User: The target is the FeoA domain protein from Eubacteriales.

Target sequence: MPLLLAETGTSYTIVRICGSEKIKHYLESLGFIAGTAIVVVSKFNDYFLVNVKGSRIGIGREMAKRVIIR

Starting nanobody, numbered sequentially along the chain: DVQLVESGGGLVQPGGSLRLSCAASGFTISDYLMGWFRQAPGKEREFIGAIERRSDSTYYAISERGRFTISRDNSKNTLYLQMNSLRPEDTAVYYCAAGRPRFEVVNTEDGYAYWGQGTLVTVSS

A model of the two together, with the target as the first chain:
């Protein structure tokens, strides 16, 4: 399911990134890599504050749609 | 044609206050995530805070909460950073930035497409 639909506080695993190679490379450079654990720490209007690889990153709705989790 | 110009920097005593301005041209500021960053000598650029597009909702780095306030005046197409209780550790070049359309990242410089030249703030006794 897309990260957009994640519950806060629940640990998920990144399955893949949907989109162009440019978008995939961009998200991977931020640590969004398949097999990596991800937690949505909080949701703030249109933004998702996530923990990934020990970093807190606030990403927008368009990017949250492209991160597929299980 | 897109330009961001910071102003209002200068020398201020510890404990003092300063308001920075960021005048935008070539685009409508309320259509973008707008952020403030700073860079102290010898350090990487550090996120301070941001204000959402189309709303007054703000997000701040945890370390800066309570001293700094971001606001926006849409009629002047200008972003502001109010800084209070300044310390010598706040000495840095301060930058405003406009977020990437659609692929916003709030708290990293990779999420911002347009940058100002910066304004120097020196906090010294």
């Amino acid at each position: 399911m897309p990260l957009l639909l994640a519950e806060t506080g629940t640990s998920y695993t990144i399955v893949r990134i949907c989109g162009s190679e440019k978008i995939k490379h961009y998200l991977e450079s931020l640590g969004f890599i398949a097999g990596t654990a991800i937690v949505v720490v909080s949701k703030f209007n249109d933004y998702f504050l996530v923990n990934v690889k020990g970093s807190r990153i606030g990403i927008g709705r368009e990017m949250a749609k492209r991160v597929i989790i299980r | 044609d897109v330009q961001l110009v910071e102003s209002g920097g200068g020398l201020v005593q510890p404990g003092g206050s300063l308001r920075l301005s960021c005048a935008a041209s070539g685009f409508t500021i309320s259509d973008y995530l707008m952020g403030w960053f700073r860079q102290a000598p010898g350090k990487e650029r550090e996120f301070i805070g941001a204000i959402e597009r189309r709303s007054d909702s703000t997000y701040y780095a945890i370390s800066e909460r309570g001293r700094f306030t971001i606001s926006r005046d849409n009629s002047k197409n200008t972003l502001y950073l109010q800084m209070n209780s300044l310390r010598p550790e706040d000495t840095a070049v301060y930058y405003c930035a406009a977020g990437r359309p659609r692929f916003e990242v709030v708290n990293t410089e990779d999420g911002y497409a347009y940058w100002g030249q910066g304004t120097l703030v020196t906090v010294s006794s």

Expert: Every structure and outcome here is predicted, and none comes from a binding measurement.

User: What does p.Phe103Tyr do in the binder's CDR3?

Expert: It is predicted to weaken binding. Phe103 rests against the target's Ile23, Met63 and Arg66. Tyrosine adds a hydroxyl that may be awkward beside this partly nonpolar patch, but the variant cannot be placed reliably, so the cause is uncertain. The starting design remains the incumbent.

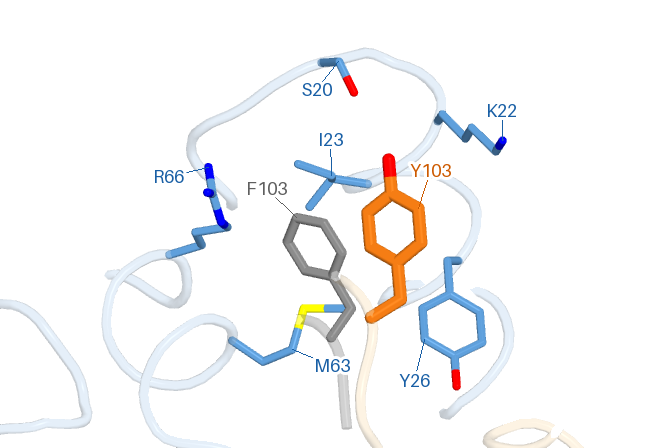
The site of p.Phe103Tyr, with the old side chain gray, the new one orange and target residues, including Ile23, Met63 and Arg66, blue. Each close-up shows one of several predicted models, with close polar atoms joined by dashes; the discussion ignores those that don't recur across predictions.

User: What about its neighbor, with p.Arg102Asp?

Expert: This substitution is predicted to impair binding and is dropped. Arg102 forms a salt bridge with target Glu62, though it also lies near the target's positive Arg66. No dependable pose emerges for aspartate, which plausibly turns the attraction to Glu62 into repulsion.

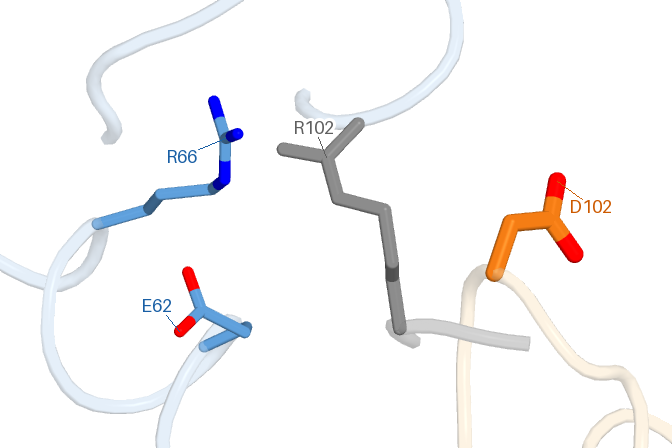
The substitution p.Arg102Asp beside target Glu62 and Arg66.

User: And p.Arg102Glu, p.Glu104Gly and p.Val105Phe together?

Expert: The combination is predicted to weaken binding. In the incumbent, Arg102 pairs with target Glu62, Glu104 hydrogen-bonds to target Tyr47, and Val105 sits against target Tyr26 and Met63. A reversed charge, a deleted side chain or added bulk could each contribute, and the new arrangement is unresolved.

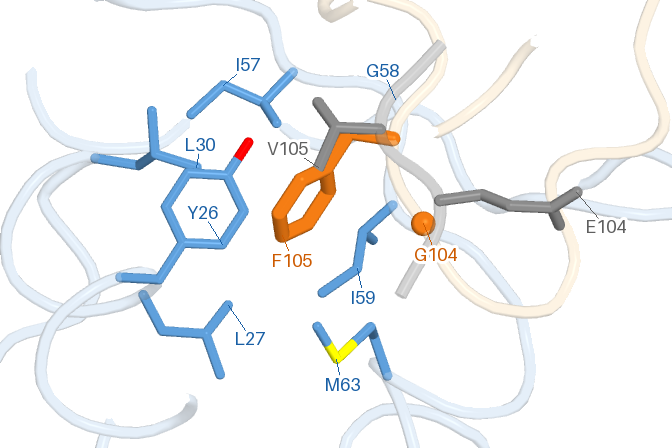
The substitutions p.Val105Phe and p.Glu104Gly near target Tyr26, Ile59 and Met63.

User: How does p.Tyr59Met in CDR2 fare?

Expert: It is predicted to leave binding about the same, so the incumbent stays. Tyr59 only grazes the target's Phe44 and Leu49, suggesting there is little to lose. Where the methionine would lie is unclear.

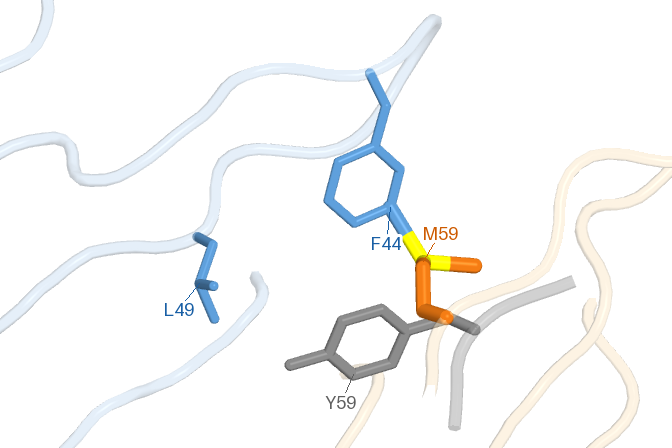
A view of p.Tyr59Met with target Phe44 and Leu49.

User: What does p.Glu104Gly do alone?

Expert: On its own it is predicted to impair binding. Glu104 lies against target Tyr47 and hydrogen-bonds to it, while its backbone pairs with target Gly60. The variant has no trustworthy pose, but glycine cannot supply the side-chain contacts and may loosen the loop.

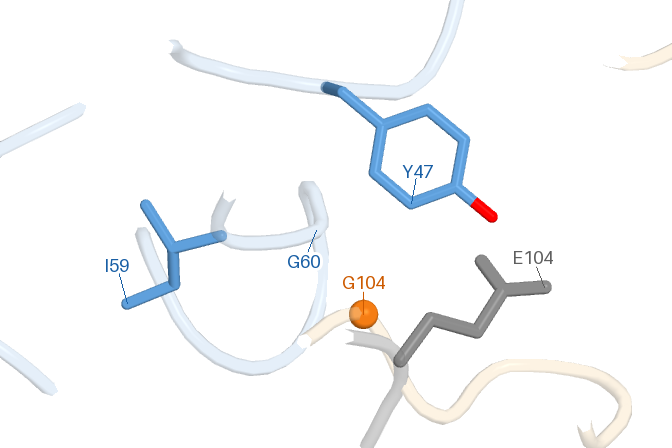
A view of p.Glu104Gly with target Tyr47, Ile59 and Gly60.

User: Suppose the design carries p.Thr58Met, p.Arg102Glu and p.Phe103Gln.

Expert: That set is predicted to weaken binding. Thr58 in CDR2 merely brushes target Phe44, whereas Arg102 and Phe103 engage the target's helices. Placing an acid near target Glu62 and a polar amide near target Ile23 and Met63 may both be costly, although the new contacts cannot be assigned.

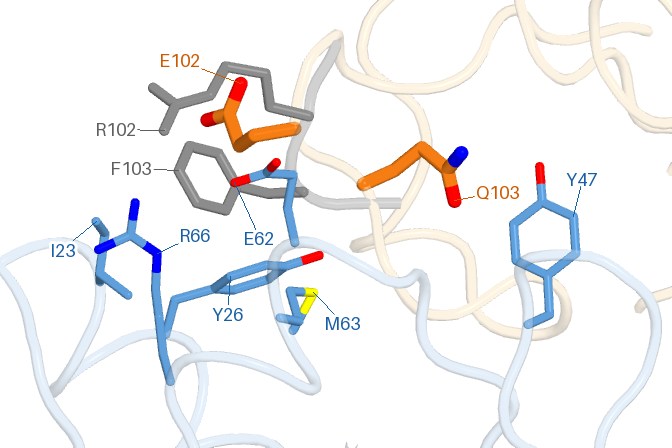
The substitutions p.Phe103Gln and p.Arg102Glu, overlaid on the incumbent's pose, with target Ile23, Glu62 and Met63.

User: What comes of p.Glu52Asn, p.Val105Met and p.Asn107Glu?

Expert: They are predicted to impair binding. Glu52 in CDR2 hydrogen-bonds to target Asn45, Val105 meets the helices, and Asn107 bonds to the backbone of target Arg56 and Gly58. Glutamate lacks asparagine's hydrogen-bond donor, which is one possible cause, but the geometry is uncertain and no substitution is isolated.

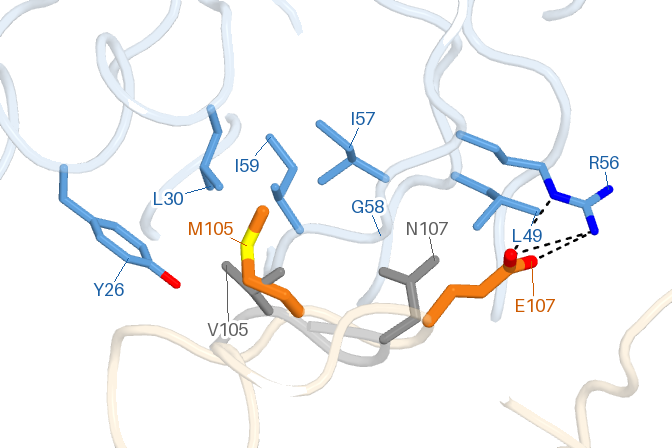
The substitutions p.Val105Met and p.Asn107Glu with target Tyr26, Arg56 and Gly58.

User: And p.Asn107Leu by itself?

Expert: Leucine here is predicted to weaken binding. It resembles asparagine in size, but its side chain cannot hydrogen-bond to the target backbone at Arg56 and Gly58. That suggests the amide matters, though the variant settles into no reliable position.

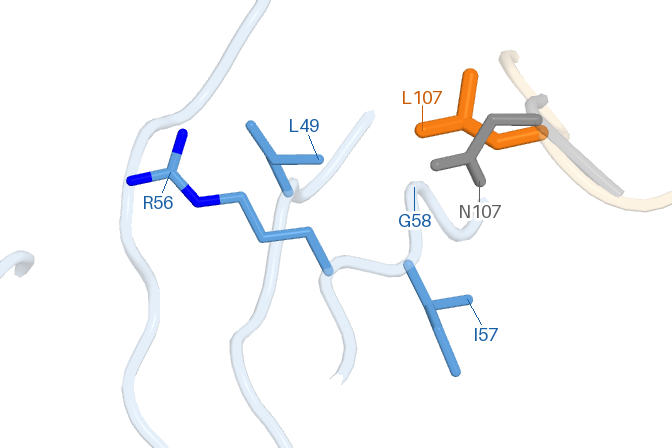
The substitution p.Asn107Leu, overlaid on the incumbent's pose, with target Arg56, Ile57 and Gly58.

User: What about p.Arg100His, p.Asn107Ser and p.Asp110Thr, all in CDR3?

Expert: Together they are predicted to impair binding, leaving the start as incumbent. Arg100 skims target Tyr26, and Asp110 makes a backbone hydrogen bond with it. Serine may be too short to replace Asn107 along the target strand, but without a credible pose the cause stays open.

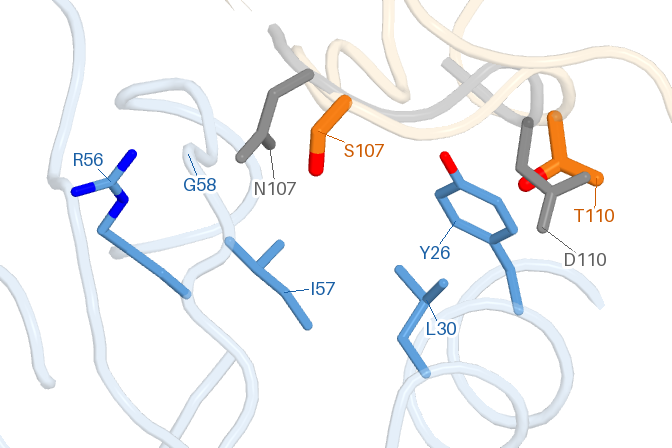
The substitutions p.Asn107Ser and p.Asp110Thr with target Tyr26, Arg56 and Gly58.

User: How do p.Glu52Gly, p.Phe103Tyr and p.Val106Phe fare?

Expert: They are predicted to strengthen binding greatly, and all three pass into the new incumbent. Val106 touches target Tyr47 and Gly58. Phe106 keeps those contacts and the backbone bond to Gly58, and also reaches target Phe44 and Leu49. Gly52 gives up the hydrogen bond to target Asn45, which binder Ser55 now lies against. Tyr103 contacts target Ile23, Glu62 and Met63.

Fuller coverage of the hydrophobic strand surface is a plausible explanation, perhaps with glycine making room. No substitution can take sole credit, and p.Phe103Tyr alone is unfavorable in the starting design.

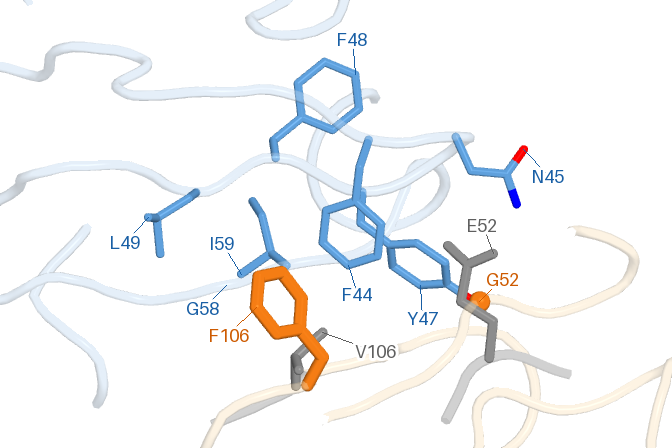
The substitutions p.Val106Phe and p.Glu52Gly with target Phe44, Asn45, Tyr47 and Leu49.

User: From there, what do p.Arg53Thr, p.Val105Leu and p.Asp110Val do?

Expert: This trio is predicted to weaken binding severely. Arg53 in CDR2 makes backbone hydrogen bonds with target Asn45 and Tyr47, Val105 fits against target Tyr26 and Met63, and Asp110 now hardly reaches Tyr26. Either binder loop could be disturbed, but the variant's placement is too uncertain to tell.

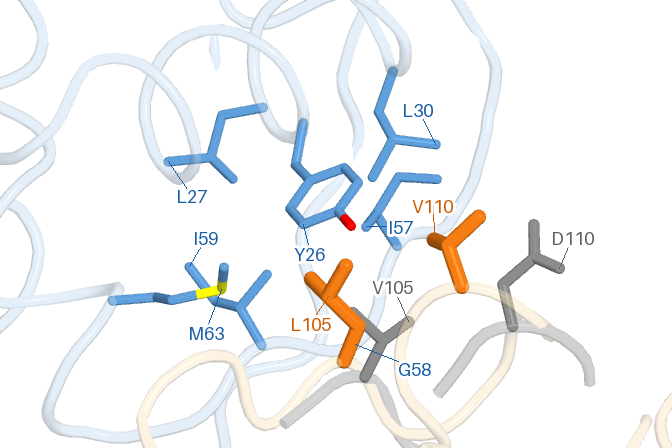
The substitutions p.Val105Leu and p.Asp110Val with target Tyr26, Leu30 and Met63.

User: What happens with just p.Val105Phe?

Expert: It is predicted to impair binding sharply. The ring retains valine's partners, target Tyr26 and Met63, and adds Leu27, Leu30 and Ile59. Binder Asp110 gains a hydrogen bond to Tyr26, while binder Ser55 leaves target Asn45. These mostly richer contacts do not explain the loss. The bulk may strain the fit of the surrounding loop, so touching more of the target need not help.

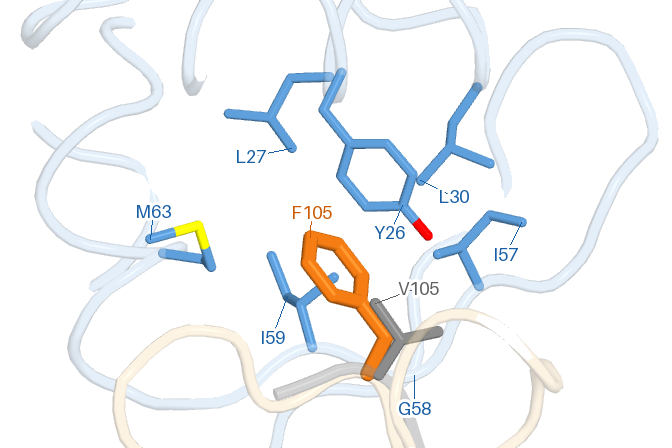
A view of p.Val105Phe among target Tyr26, Leu27, Leu30, Ile59 and Met63.

User: And p.Phe106Lys?

Expert: Lysine is predicted to weaken binding greatly, so Phe106 stays. Its ring covers the target's Phe44, Tyr47 and Leu49. The variant yields no convincing pose, but a flexible, charged side chain is probably ill suited to that patch, since burying a charge means stripping away its water.

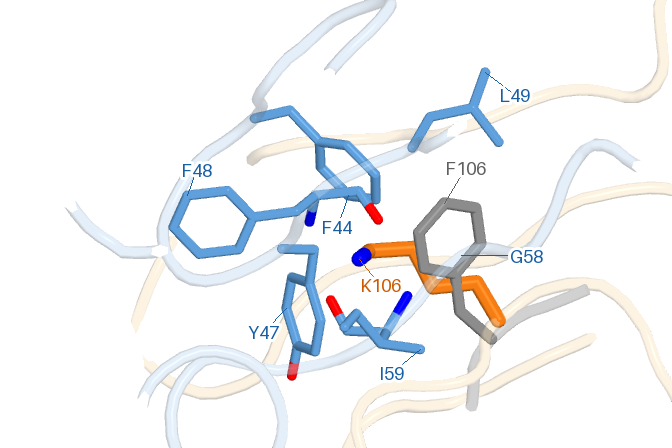
The substitution p.Phe106Lys, overlaid on the incumbent's pose, with target Phe44, Tyr47 and Leu49.

User: What about p.Gly52Met, p.Tyr103Phe and p.Phe106Tyr?

Expert: These are predicted to impair binding. Met52 presses on target Phe44 and Tyr47, which glycine scarcely reaches, while Tyr106 loses the phenylalanine's contacts with target Phe44 and Leu49. Phe103 keeps target Ile23 but trades Glu62 and Met63 for Lys22 and Tyr26. Binder Ser57 gains a hydrogen bond, and binder Leu33, Ser55 and Tyr59 each lose packing. Methionine and tyrosine may crowd the same patch, though their effects cannot be separated.

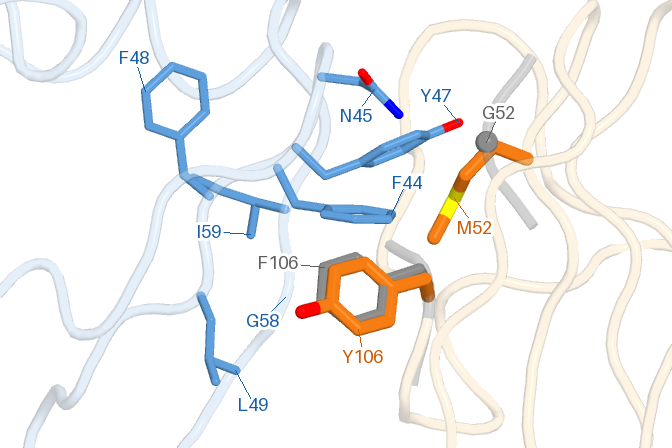
The substitutions p.Phe106Tyr and p.Gly52Met with target Phe44, Tyr47 and Leu49.

User: How does a design with p.Arg53Tyr, p.Ser55Arg and p.Glu104Arg compare?

Expert: The changes are predicted to weaken binding by a wide margin. Tyr53 gains a hydrogen bond to target Asp46 but loses the one to Tyr47, and Arg55 has no lasting contact to replace serine's with target Asn45. Arg104 keeps its backbone bond to target Gly60 but leaves Tyr47 for target Tyr26. Despite some new packing elsewhere, binder Tyr103 and Val105 lose helix contacts, suggesting that the disturbance spreads along CDR3.

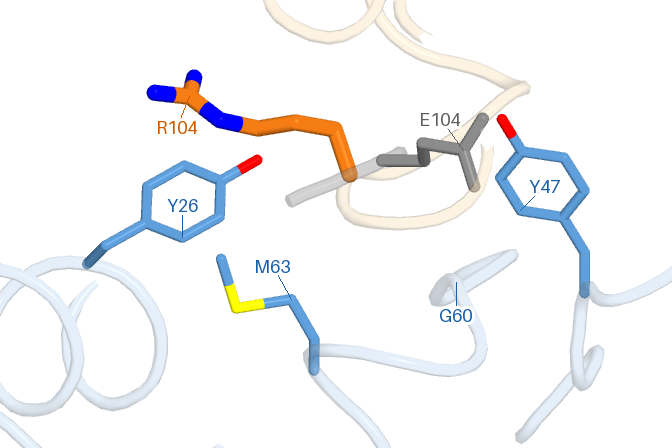
A view of p.Glu104Arg with target Tyr26, Tyr47 and Gly60.

User: What does p.Glu104Leu do?

Expert: It is predicted to impair binding. Leucine preserves both the packing against target Tyr47 and the backbone bond to target Gly60, but loses the hydrogen bond to Tyr47. With the other contacts unchanged, this suggests that glutamate's polar tip contributes something packing alone cannot.

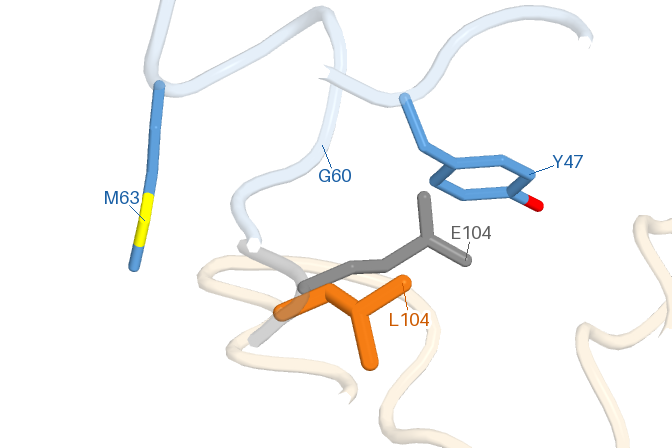
A view of p.Glu104Leu with target Tyr47, Gly60 and Met63.

User: And p.Asp31Ser, p.Arg102Glu and p.Glu104Gly?

Expert: The three are predicted to weaken binding severely. Position 31 in CDR1 has no stable target contact before or after. Glu102 loses arginine's contact with target Glu62 and only brushes Met63. Gly104 retains the backbone pairing but releases target Tyr47, while binder Phe106 and Ser55 lose target Leu49 and Asn45, respectively. The CDR3 substitutions are therefore the likelier causes.

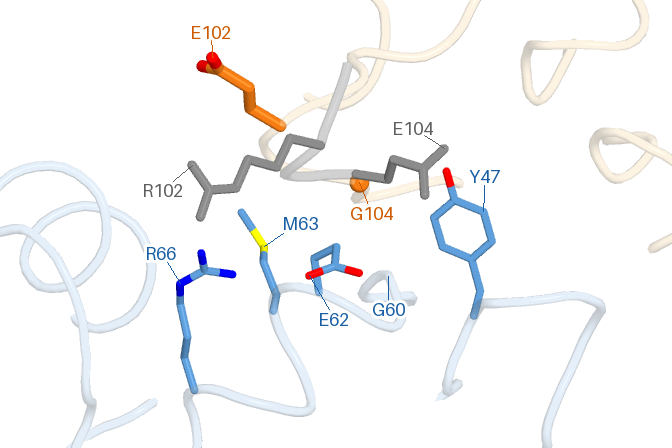
The substitutions p.Glu104Gly and p.Arg102Glu with target Tyr47, Gly60, Glu62 and Met63.

User: What about p.Tyr103Ile?

Expert: Isoleucine is predicted to impair binding greatly, and the incumbent stands. It keeps target Met63 and picks up Tyr26, but loses tyrosine's contacts with target Ile23 and Glu62. New packing by binder Val105 and Asp110 does not compensate. A short, branched side chain probably cannot span the helices as a ring does.

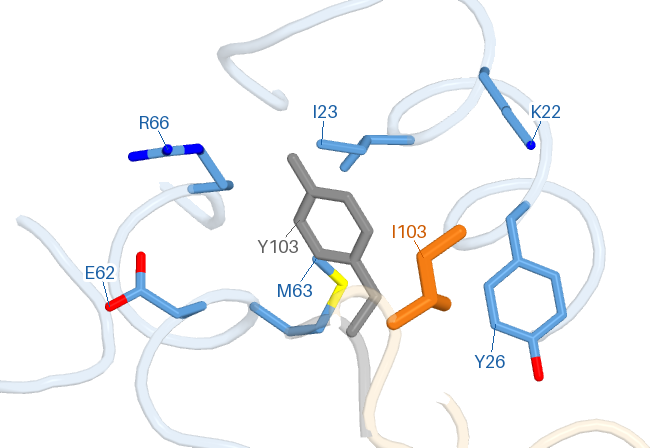
A view of p.Tyr103Ile with target Ile23, Tyr26, Glu62 and Met63.

User: How does p.Tyr59Met fare on this incumbent?

Expert: Here it is predicted to improve binding, and it is carried forward. Tyr59 now lies against target Phe44 and Leu49, whereas Met59 contacts Phe44 and Tyr47. Binder Ser55 and Ser57 lose their packing on target Asn45 and Phe44, respectively. Flexible, nonpolar methionine may fit better on a patch shared with binder Phe106. The same substitution is neutral in the starting design, so its value appears to depend on its surroundings.

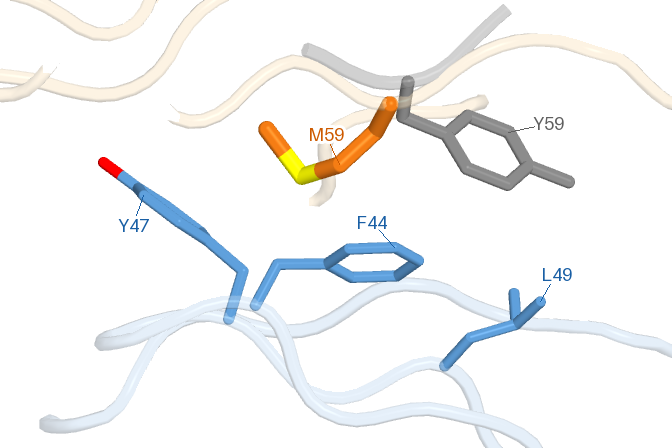
A view of p.Tyr59Met with target Phe44, Tyr47 and Leu49.

User: Which design comes out best overall?

Expert: The one carrying p.Glu52Gly, p.Tyr59Met, p.Phe103Tyr and p.Val106Phe. Together these are predicted to strengthen binding greatly over the start, and the interface is modelled with confidence.

Final sequence: DVQLVESGGGLVQPGGSLRLSCAASGFTISDYLMGWFRQAPGKEREFIGAIGRRSDSTMYAISERGRFTISRDNSKNTLYLQMNSLRPEDTAVYYCAAGRPRYEVFNTEDGYAYWGQGTLVTVSS

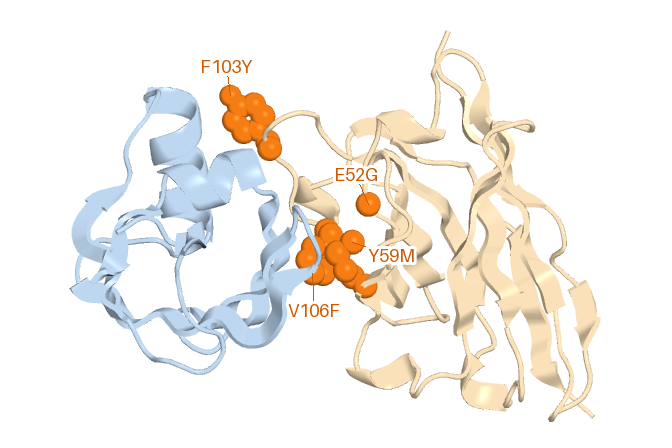
The whole final complex, with the target pale blue, the binder pale orange and side chains that differ from the start as orange spheres.

User: What does this target want from a binder?

Expert: The predictions favor a CDR3 that pairs its backbone with the target strand at Gly58 and Gly60, with binder positions 103 to 107 carrying most of the interface. Toward the target's helices, they favor an aromatic ring at 103 and a compact valine at 105. Along the strands, they favor glutamate at 104 to hydrogen-bond with target Tyr47, phenylalanine at 106 to cover target Phe44, Tyr47 and Leu49, and asparagine at 107 to bond with the target backbone. Binder Leu33, Arg53 and Met59 add support around Tyr47. Glycine at 52 and tyrosine at 103 are favored only as part of a combination with Phe106.

The predictions argue against an acid at binder position 102, isoleucine at 103, loss of glutamate's hydrogen bond at 104, extra bulk at 105, lysine at 106 and leucine at 107.